# An antibody Fv against a bacterial helix-turn-helix protein

The target is a bacterial helix-turn-helix domain-containing protein.

Target sequence: MNPRPLTDREQHLIDRYSYCQLGMTPQTFYAKWHVSQEAIAAICSRSTSTVRCWFRRGRSYRRPTAIDLRHLALMDFLLEHFEQMPPDLGTALCPPQQSKTEAQRRQKSIPP

Starting Fv, with heavy (HC) and light (LC) chains each numbered sequentially: VH: EVQLVESGGGLVQPGGSLRLSCAASGFTFSFFDMNWVRQAPGKGLEWVGQIRSKKDGGTTHYAESVKGRFTISRDDSKNSLYLQMNSLKTEDTAVYYCARQNPGSRHLAYWGQGTTVTVSS VL: DIVMTQTPLSLSVTPGQPASISCKSSQSVENKYGIQFLNWVLQKPGQSPQRLIFEASKRASGVPDRFSGSGSGTDFTLKISRVEAEDVGVYYCMQTLELVTFGQGTKLEIK

Co-folded model of the target and the binder:
């Protein structure tokens, strides 16, 4: 059984996402949003010790990956526009296979 | 939804005083810097002043044309922004807007409908 | 204080034609991380100002793609590729690097 072909609209969206060199450095993100390193770690799904190394100088410095930079750029977009998004965005993004207990977890994407 | 509603405008004589209010809803007011902007009849937008969030020190800043006469304050428990205007001049006649400043981009993303202040003998 | 200067101050455009508005600042509105604190707002007749462009070139949510912003440092441009009747109003550039300063405004009319 062959995979289904994408519609033109689906292909266009995937191309735009894949072609975009979306990234934001931790320094730029911090300078713009002034959130804690713990918050940056949560955004990137990294430990706080890893994030701390992104702000070190010299031999203690560790470079964030392209994926880390992408997470920060996506969060920058979300933080800028969240009042114009559906009120239950976090629930909409939760995978449907999560347990009832896990699905009752509150999501931060709900507007203030 | 984010809403800002100004009130307290009216007619006042030169030398008089007036206090404007801006009621905020739909967001956590205490996290945001807030601005007053005015527009004289037939004129452009003029920044009046800013009060920063408590996280950023709660400081106030004023345009030179209003320093010493106007005082901006906020009450985070009431989600309210205030503009106390003293020693009013005919040049202060304008529609007064409050505007919320976004913390990252610093743009003024949300504006109220404005309240009109008329300073006339 | 950073002074913002707009040109032209008035613009009359045939529907479907492009429009371009220049904004110049007396000093750079870029911070040390490269963020341009240059914004555009539109005030339609009888309405409050509304956001249009932020960070020089980013469209606010709901702004049609016929609006584009460009520039860096001290020189900025707002372009409308095809002016529509609903675009009538006064356009202001605004810097937010140091407090807030507006340009004089550019009145766009349909002829």
């Amino acid at each position: 059984m062959n995979p289904r072909p994408l519609t033109d609209r689906e292909q266009h969206l995937i191309d735009r996402y894949s072609y975009c060199q979306l990234g934001m450095t931790p320094q730029t993100f911090y300078a713009k949003w002034h959130v804690s390193q713990e918050a940056i770690a949560a955004i990137c799904s990294r430990s706080t010790s890893t994030v701390r190394c992104w702000f070190r100088r010299g031999r203690s410095y560790r470079r964030p990956t392209a994926i880390d930079l992408r997470h920060l750029a996506l969060m920058d977009f979300l933080l800028e526009h969240f009042e114009q998004m559906p009120p239950d965005l976090g629930t909409a993004l939760c995978p449907p296979q999560q347990s009832k207990t896990e699905a009752q977890r509150r999501q931060k994407s709900i507007p203030p | 939804e984010v809403q800002l509603v100004e009130s307290g405008g009216g007619l006042v004589q030169p030398g008089g005083s007036l206090r404007l209010s801006c009621a905020a809803s739909g967001f956590t007011f205490s996290f945001f810097d807030m601005n007053w902007v005015r527009q004289a009849p037939g004129k452009g937008l003029e920044w009046v002043g800013q009060i920063r969030s408590k996280k950023d020190g709660g400081t106030t800043h004023y345009a030179e044309s209003v320093k010493g006469r106007f005082t901006i304050s906020r009450d985070d428990s009431k989600n309210s922004l205030y503009l106390q205007m003293n020693s009013l001049k005919t040049e202060d006649t304008a529609v007064y807007y409050c505007a919320r400043q976004n913390p990252g981009s610093r743009h003024l993303a949300y504006w109220g409908q404005g309240t009109t202040v008329t300073v006339s003998s | 204080d950073i002074v913002m200067t707009q040109t032209p101050l008035s613009l009359s455009v045939t529907p479907g034609q492009p429009a371009s508005i220049s904004c110049k600042s007396s000093q750079s509105v870029e911070n040390k991380y490269g963020i341009q604190f240059l914004n555009w707002v539109l005030q339609k007749p009888g309405q409050s100002p509304q956001r249009l462009i932020f960070e020089a070139s980013k469209r606010a949510s709901g702004v049609p793609d016929r609006f584009s912003g460009s520039g860096s440092g001290t020189d900025f441009t707002l372009k409308i590729s095809r002016v529509e009747a609903e675009d009538v109003g006064v356009y202001y550039c605004m810097q937010t690097l140091e407090l807030v300063t507006f340009g004089q405004g550019t009145k766009l009319e349909i002829k």

All structures and binding changes are computed predictions, not measurements.

## Round 1: HC G26F/G104V

Should HC G26F/G104V be made, recognition of the target is predicted to deteriorate. In the starting design, HC Gly26 in CDR-H1 has no lasting contact, while HC Gly104 in CDR-H3 grazes target Lys32 and Trp33. The variant cannot be placed reliably on the target. Valine may crowd a closely fitting loop, although the two replacements are not separated here. The starting design remains the incumbent.

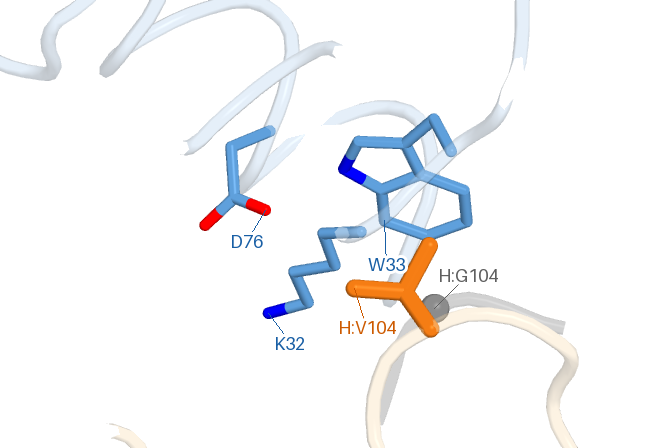
HC G104V, overlaid on the incumbent's pose, with the old residue in gray, the new in orange and target Lys32, Trp33 and Asp76 in blue. These views use one predicted model apiece and draw its polar contacts as dashes; the text goes by what most predictions agree on, which may be fewer bonds.

## Round 2: HC G26A

When HC G26A is applied, predicted contact with the target should persist essentially unchanged. Neither glycine nor alanine engages the target steadily from this position, so the added methyl group appears to have little to act on. The incumbent stays.

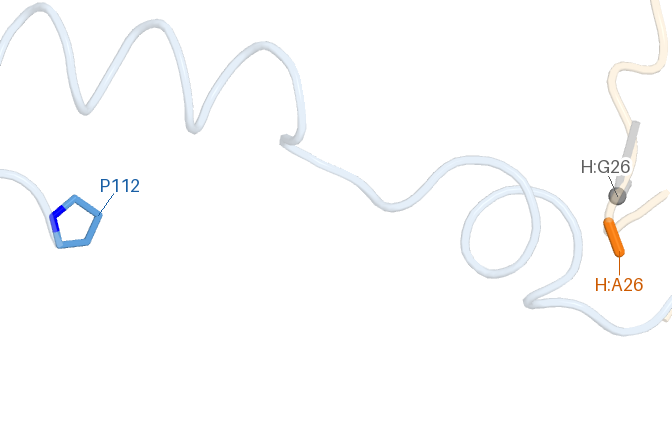
HC G26A, shown with target Pro112.

## Round 3: HC P103Q/S105L

Predicted binding after HC P103Q/S105L is worse than that of the incumbent. Within CDR-H3, HC Pro103 rests against target Trp33, and HC Ser105 hydrogen-bonds to target Glu80. No dependable bound arrangement emerges for the variant. Glutamine gives up proline's rigid ring and leucine lacks a hydroxyl for the carboxylate, so either could be responsible. Neither is kept.

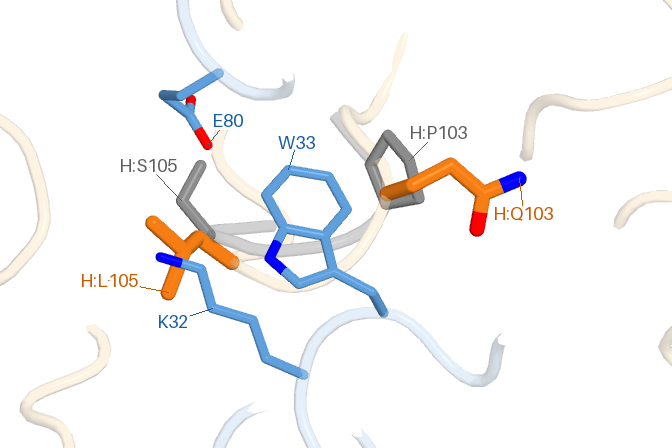
HC P103Q/S105L, overlaid on the incumbent's pose, with target Lys32, Trp33 and Glu80.

## Round 4: HC G104N

When HC G104N is introduced into the incumbent, modelled binding is weakened. The glycine lies just within reach of target Lys32 and Trp33, and with asparagine the binding mode becomes uncertain. This lone replacement isolates the position, suggesting that the loop needs either glycine's small size or its unusual backbone freedom. Glycine is retained.

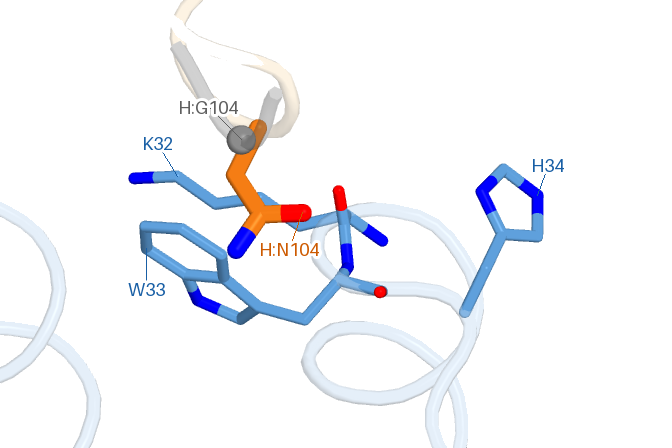
HC G104N, overlaid on the incumbent's pose, with target Lys32, Trp33 and His34.

## Round 5: HC N102K/LC I35L

Should HC N102K/LC I35L be made, recognition of the target is expected to improve. HC Asn102 in CDR-H3 hydrogen-bonds to target Glu80. The longer lysine lies against that residue, bonds to the backbone of target Leu79 and Glu80, and forms a salt bridge with target Glu83. In CDR-L1, LC Leu35 packs against target Thr28 and Lys32, as isoleucine does. Elsewhere, LC Arg51 gains a hydrogen bond to target Gln84, and HC Val2 leaves target Glu83.

Lysine complements the acidic patch, and leucine may fit its site better, but the gain cannot be assigned to either alone. The pair is carried forward as the new incumbent.

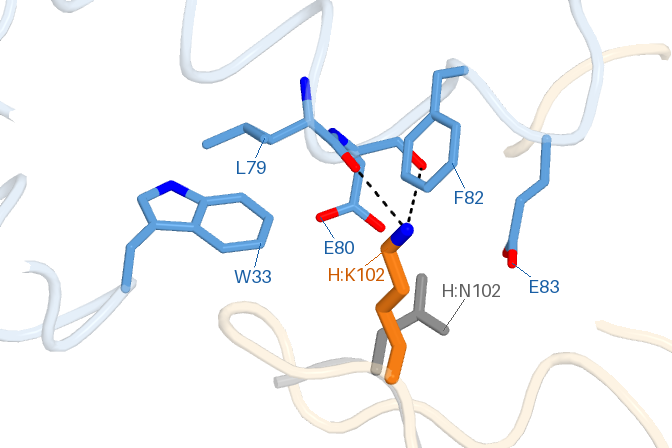
HC N102K, with target Trp33, Leu79, Glu80, Phe82 and Glu83.

## Round 6: LC F54Y/L99G

When LC F54Y/L99G is applied, the modelled association should remain about as strong. Framework residue LC Phe54 sits against target Glu80 and His81. Tyrosine preserves this packing and adds a hydrogen bond to the histidine, while LC Arg51 loses its bond to target Gln84, perhaps an even exchange. LC position 99 in CDR-L3 has no persistent contact as leucine or glycine. The incumbent is unchanged.

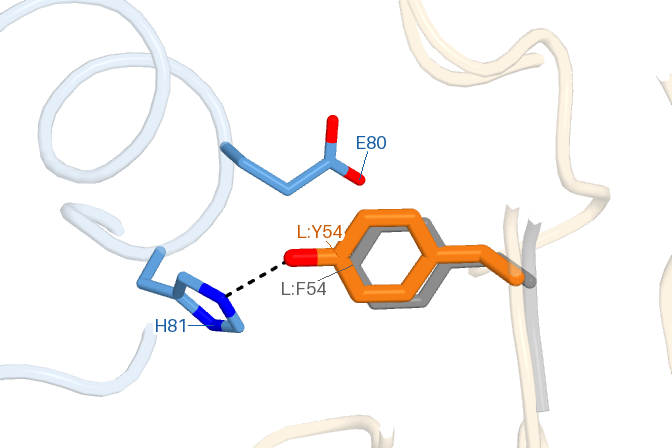
LC F54Y, with target Glu80 and His81.

## Round 7: HC S105N/LC R59Q

Computed binding after HC S105N/LC R59Q is far worse than that of the incumbent. HC Ser105 hydrogen-bonds to target Glu80, whereas LC Arg59 in CDR-L2 only brushes target His81. The variant yields no trustworthy complex. Together with round 3, this suggests that the site suits a short hydroxyl side chain, though the serine is replaced alongside another residue both times. Both replacements are discarded.

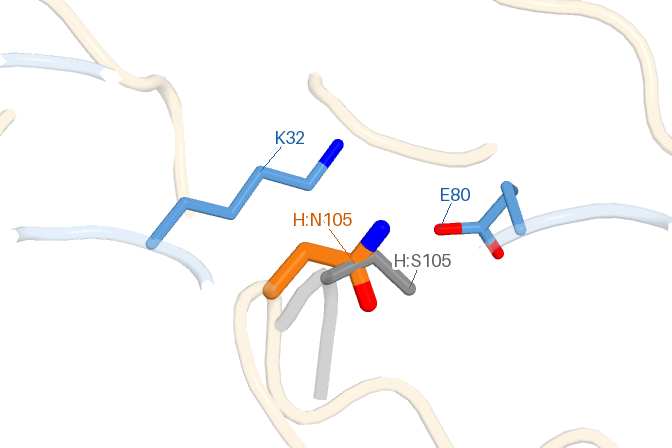
HC S105N, overlaid on the incumbent's pose, with target Lys32 and Glu80.

## Round 8: LC S61L

When LC S61L is introduced into the incumbent, predicted binding is improved. Serine at this CDR-L2 position meets only target Gln84. Leucine reaches target Phe77, His81 and Met85, and LC Arg51 gains a hydrogen bond to target His81. The likely benefit is that a larger aliphatic side chain covers a fairly nonpolar patch that serine leaves open. This variant becomes the incumbent.

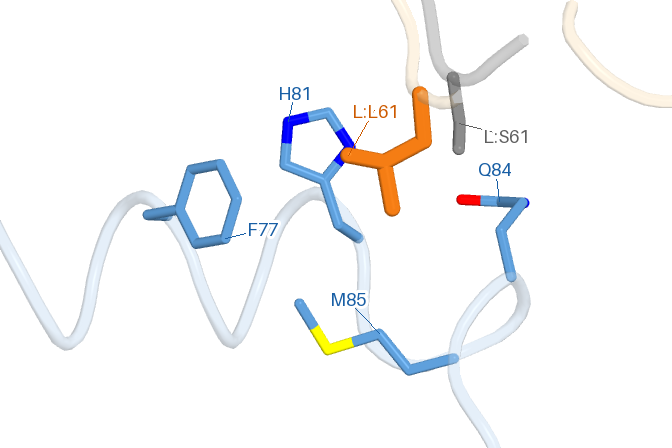
LC S61L, with target Phe77, His81, Gln84 and Met85.

## Round 9: HC G104P/LC E55F

Should HC G104P/LC E55F be made, recognition is predicted to deteriorate sharply. LC Glu55 in CDR-L2 forms a salt bridge with target Lys32, despite lying near the similarly charged target Glu80. Phenylalanine would remove the attraction along with the repulsion, while proline would constrain the backbone where HC Gly104 skims target Lys32 and Trp33. These explanations are inferences, since the variant has no well-defined placement. The incumbent stands.

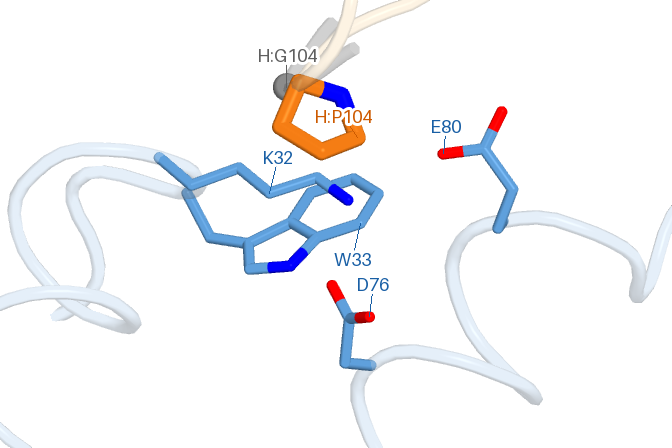
HC G104P, overlaid on the incumbent's pose, with target Lys32, Trp33, Asp76 and Glu80.

## Round 10: HC K102N

When HC K102N is applied, predicted contact with the target should hold at about the same strength. The lysine's packing against target Trp33 and Glu80, its backbone bonds and its salt bridge to target Glu83 give way to asparagine's hydrogen bond with target Glu80. HC Val2 replaces HC Tyr110 against target Glu83, LC Arg51 loses its bond to target His81, and LC Leu61 leaves target Met85.

The lysine's richer contacts thus seem to add little, which hints that LC I35L matters in round 5. The incumbent keeps lysine.

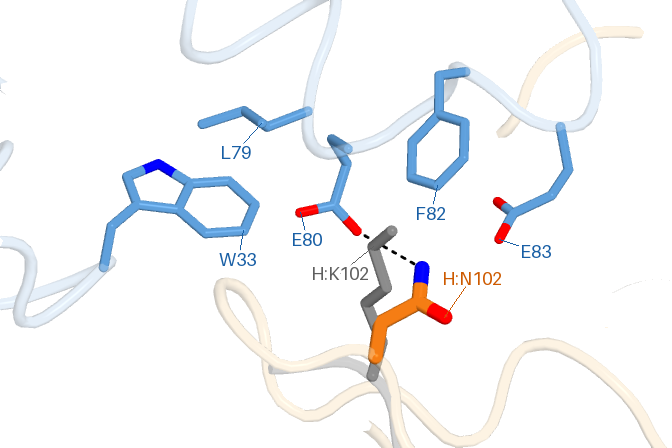
HC K102N, with target Trp33, Leu79, Glu80, Phe82 and Glu83.

## Round 11: HC K102N/LC N31A

Modelled binding after HC K102N/LC N31A is better than that of the incumbent. In place of the lysine's wider contacts, HC Asn102 hydrogen-bonds to both the side chain and the backbone of target Glu80. HC Val2 again takes over from HC Tyr110 at target Glu83, and LC Arg51 loses its links to target Glu80 and His81.

Comparison with round 10 points to LC N31A, yet this CDR-L1 position has no stable target contact before or after. Its effect may be indirect, as the contacts do not explain it. Both replacements enter the incumbent.

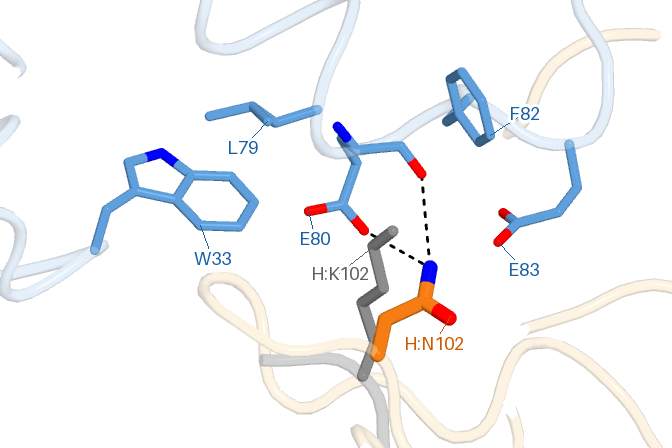
HC K102N in the paired variant, with target Trp33, Leu79, Glu80, Phe82 and Glu83.

## Round 12: LC F54Y/L61S

When LC F54Y/L61S is introduced into the incumbent, computed binding is weakened. LC Tyr54 again adds a hydrogen bond to target His81, but LC Ser61 keeps only target Gln84, surrendering leucine's contacts with target Phe77 and His81. HC Pro103 also leaves target Trp33. A new backbone hydrogen bond from HC Ser105 to target Glu80, and contacts from HC Tyr110 and LC Arg51 to target Gln84, do not compensate. Given rounds 6 and 8, losing leucine is the likelier cause, and the incumbent is retained.

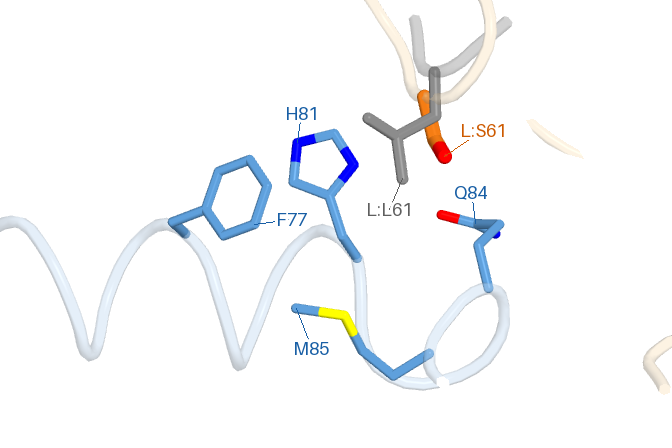
LC L61S, with target Phe77, His81, Gln84 and Met85.

## Round 13: HC G104Y/LC F54I

Should HC G104Y/LC F54I be made, recognition is expected to deteriorate greatly. Unlike the lightly touching glycine, HC Tyr104 presses against target Trp33 and His34, but HC Pro103 loses that tryptophan and HC Asn102 loses its bond to the backbone of target Glu80. LC Ile54 scarcely reaches target His81, whereas phenylalanine covers both it and target Glu80. LC Tyr33 gains a backbone hydrogen bond to target Thr28.

Added bulk may displace CDR-H3 while the missing aromatic ring leaves a gap. Neither replacement is adopted.

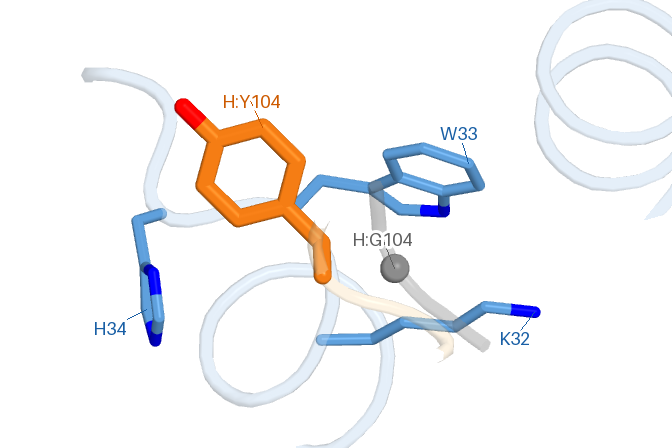
HC G104Y, with target Lys32, Trp33 and His34.

## Round 14: HC R100H/LC E55W

When HC R100H/LC E55W is applied, predicted contact with the target should weaken severely. HC Arg100 in CDR-H3 pairs with target Glu83, and LC Glu55 with target Lys32. No credible bound structure is obtained for the variant. Histidine is shorter than arginine and mostly neutral, and tryptophan is bulky and uncharged, so both salt bridges are presumably lost, at separate costs that are unknown. The incumbent remains.

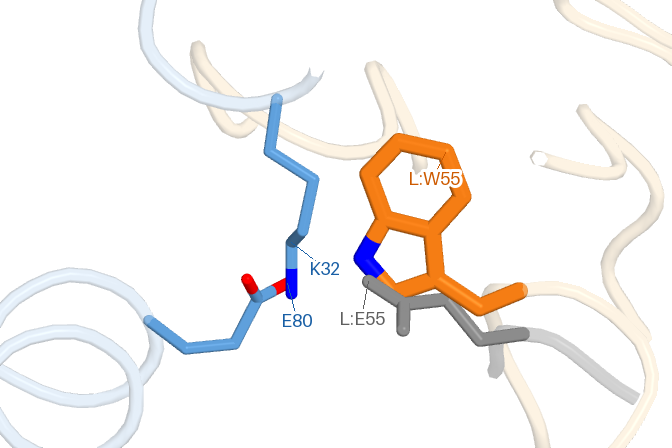
LC E55W, with target Lys32 and Glu80.

## Round 15: HC H107S/LC F37Y

Predicted binding after HC H107S/LC F37Y is better than that of the incumbent. Neither HC His107 in CDR-H3 nor LC Phe37 in CDR-L1 holds a consistent contact in the incumbent. The new serine lightly touches target Glu80, and the tyrosine just reaches target Lys32. Meanwhile, framework residue LC Arg51 regains a salt bridge with target Glu80, and LC Glu55 no longer lies close to that carboxylate. The pair may therefore act by improving the arrangement of neighbouring charges. Both replacements are kept.

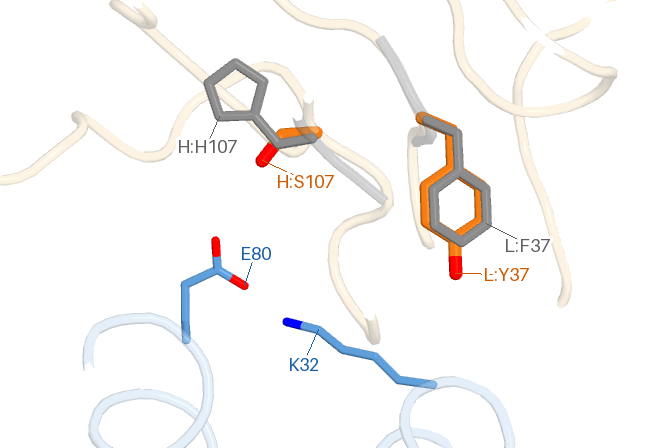
HC H107S/LC F37Y, with target Lys32 and Glu80.

## The combination HC H107S/LC N31A/I35L/F37Y/S61L

The round 15 variant is the best overall, with a confidently modelled interface and far better predicted binding than the starting design.

Final sequence: VH: EVQLVESGGGLVQPGGSLRLSCAASGFTFSFFDMNWVRQAPGKGLEWVGQIRSKKDGGTTHYAESVKGRFTISRDDSKNSLYLQMNSLKTEDTAVYYCARQNPGSRSLAYWGQGTTVTVSS VL: DIVMTQTPLSLSVTPGQPASISCKSSQSVEAKYGLQYLNWVLQKPGQSPQRLIFEASKRALGVPDRFSGSGSGTDFTLKISRVEAEDVGVYYCMQTLELVTFGQGTKLEIK

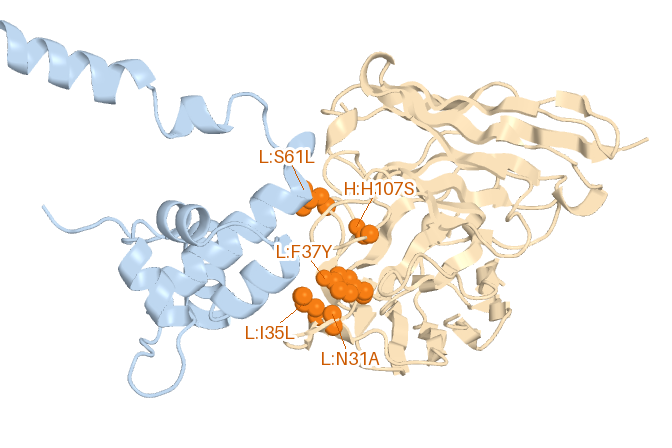
The final complex, with the target in pale blue, the binder in pale orange and side chains that differ from the start as orange spheres.

## What the target wants from a binder

The predictions favor polar and charged partners for the target's acidic helix. Target Glu80 takes hydrogen bonds from HC Asn102 and Ser105 and a salt bridge from LC Arg51, while target Glu83 pairs with HC Arg100 and target Asp76 with LC Lys58. Lysine serves about as well as asparagine at HC position 102. On the neighbouring helix, target Lys32 is matched by the acidic LC Glu55.

Around these charges, the predictions favor nonpolar packing. The clearest case is LC Leu61 against target Phe77 and His81. It is joined by an aromatic ring at LC position 54 over target Glu80 and His81, HC Pro103 on target Trp33, and LC Tyr33 and Leu35 along the target helix from Gln27 to Lys32. LC Ala31 and the pair HC Ser107 and LC Tyr37 appear to help indirectly.

The predictions argue against replacing HC Gly104, since every such variant fares worse. On the less direct evidence of paired replacements, they also disfavor enlarging HC Ser105 or exchanging the salt-bridging HC Arg100 and LC Glu55 for neutral rings.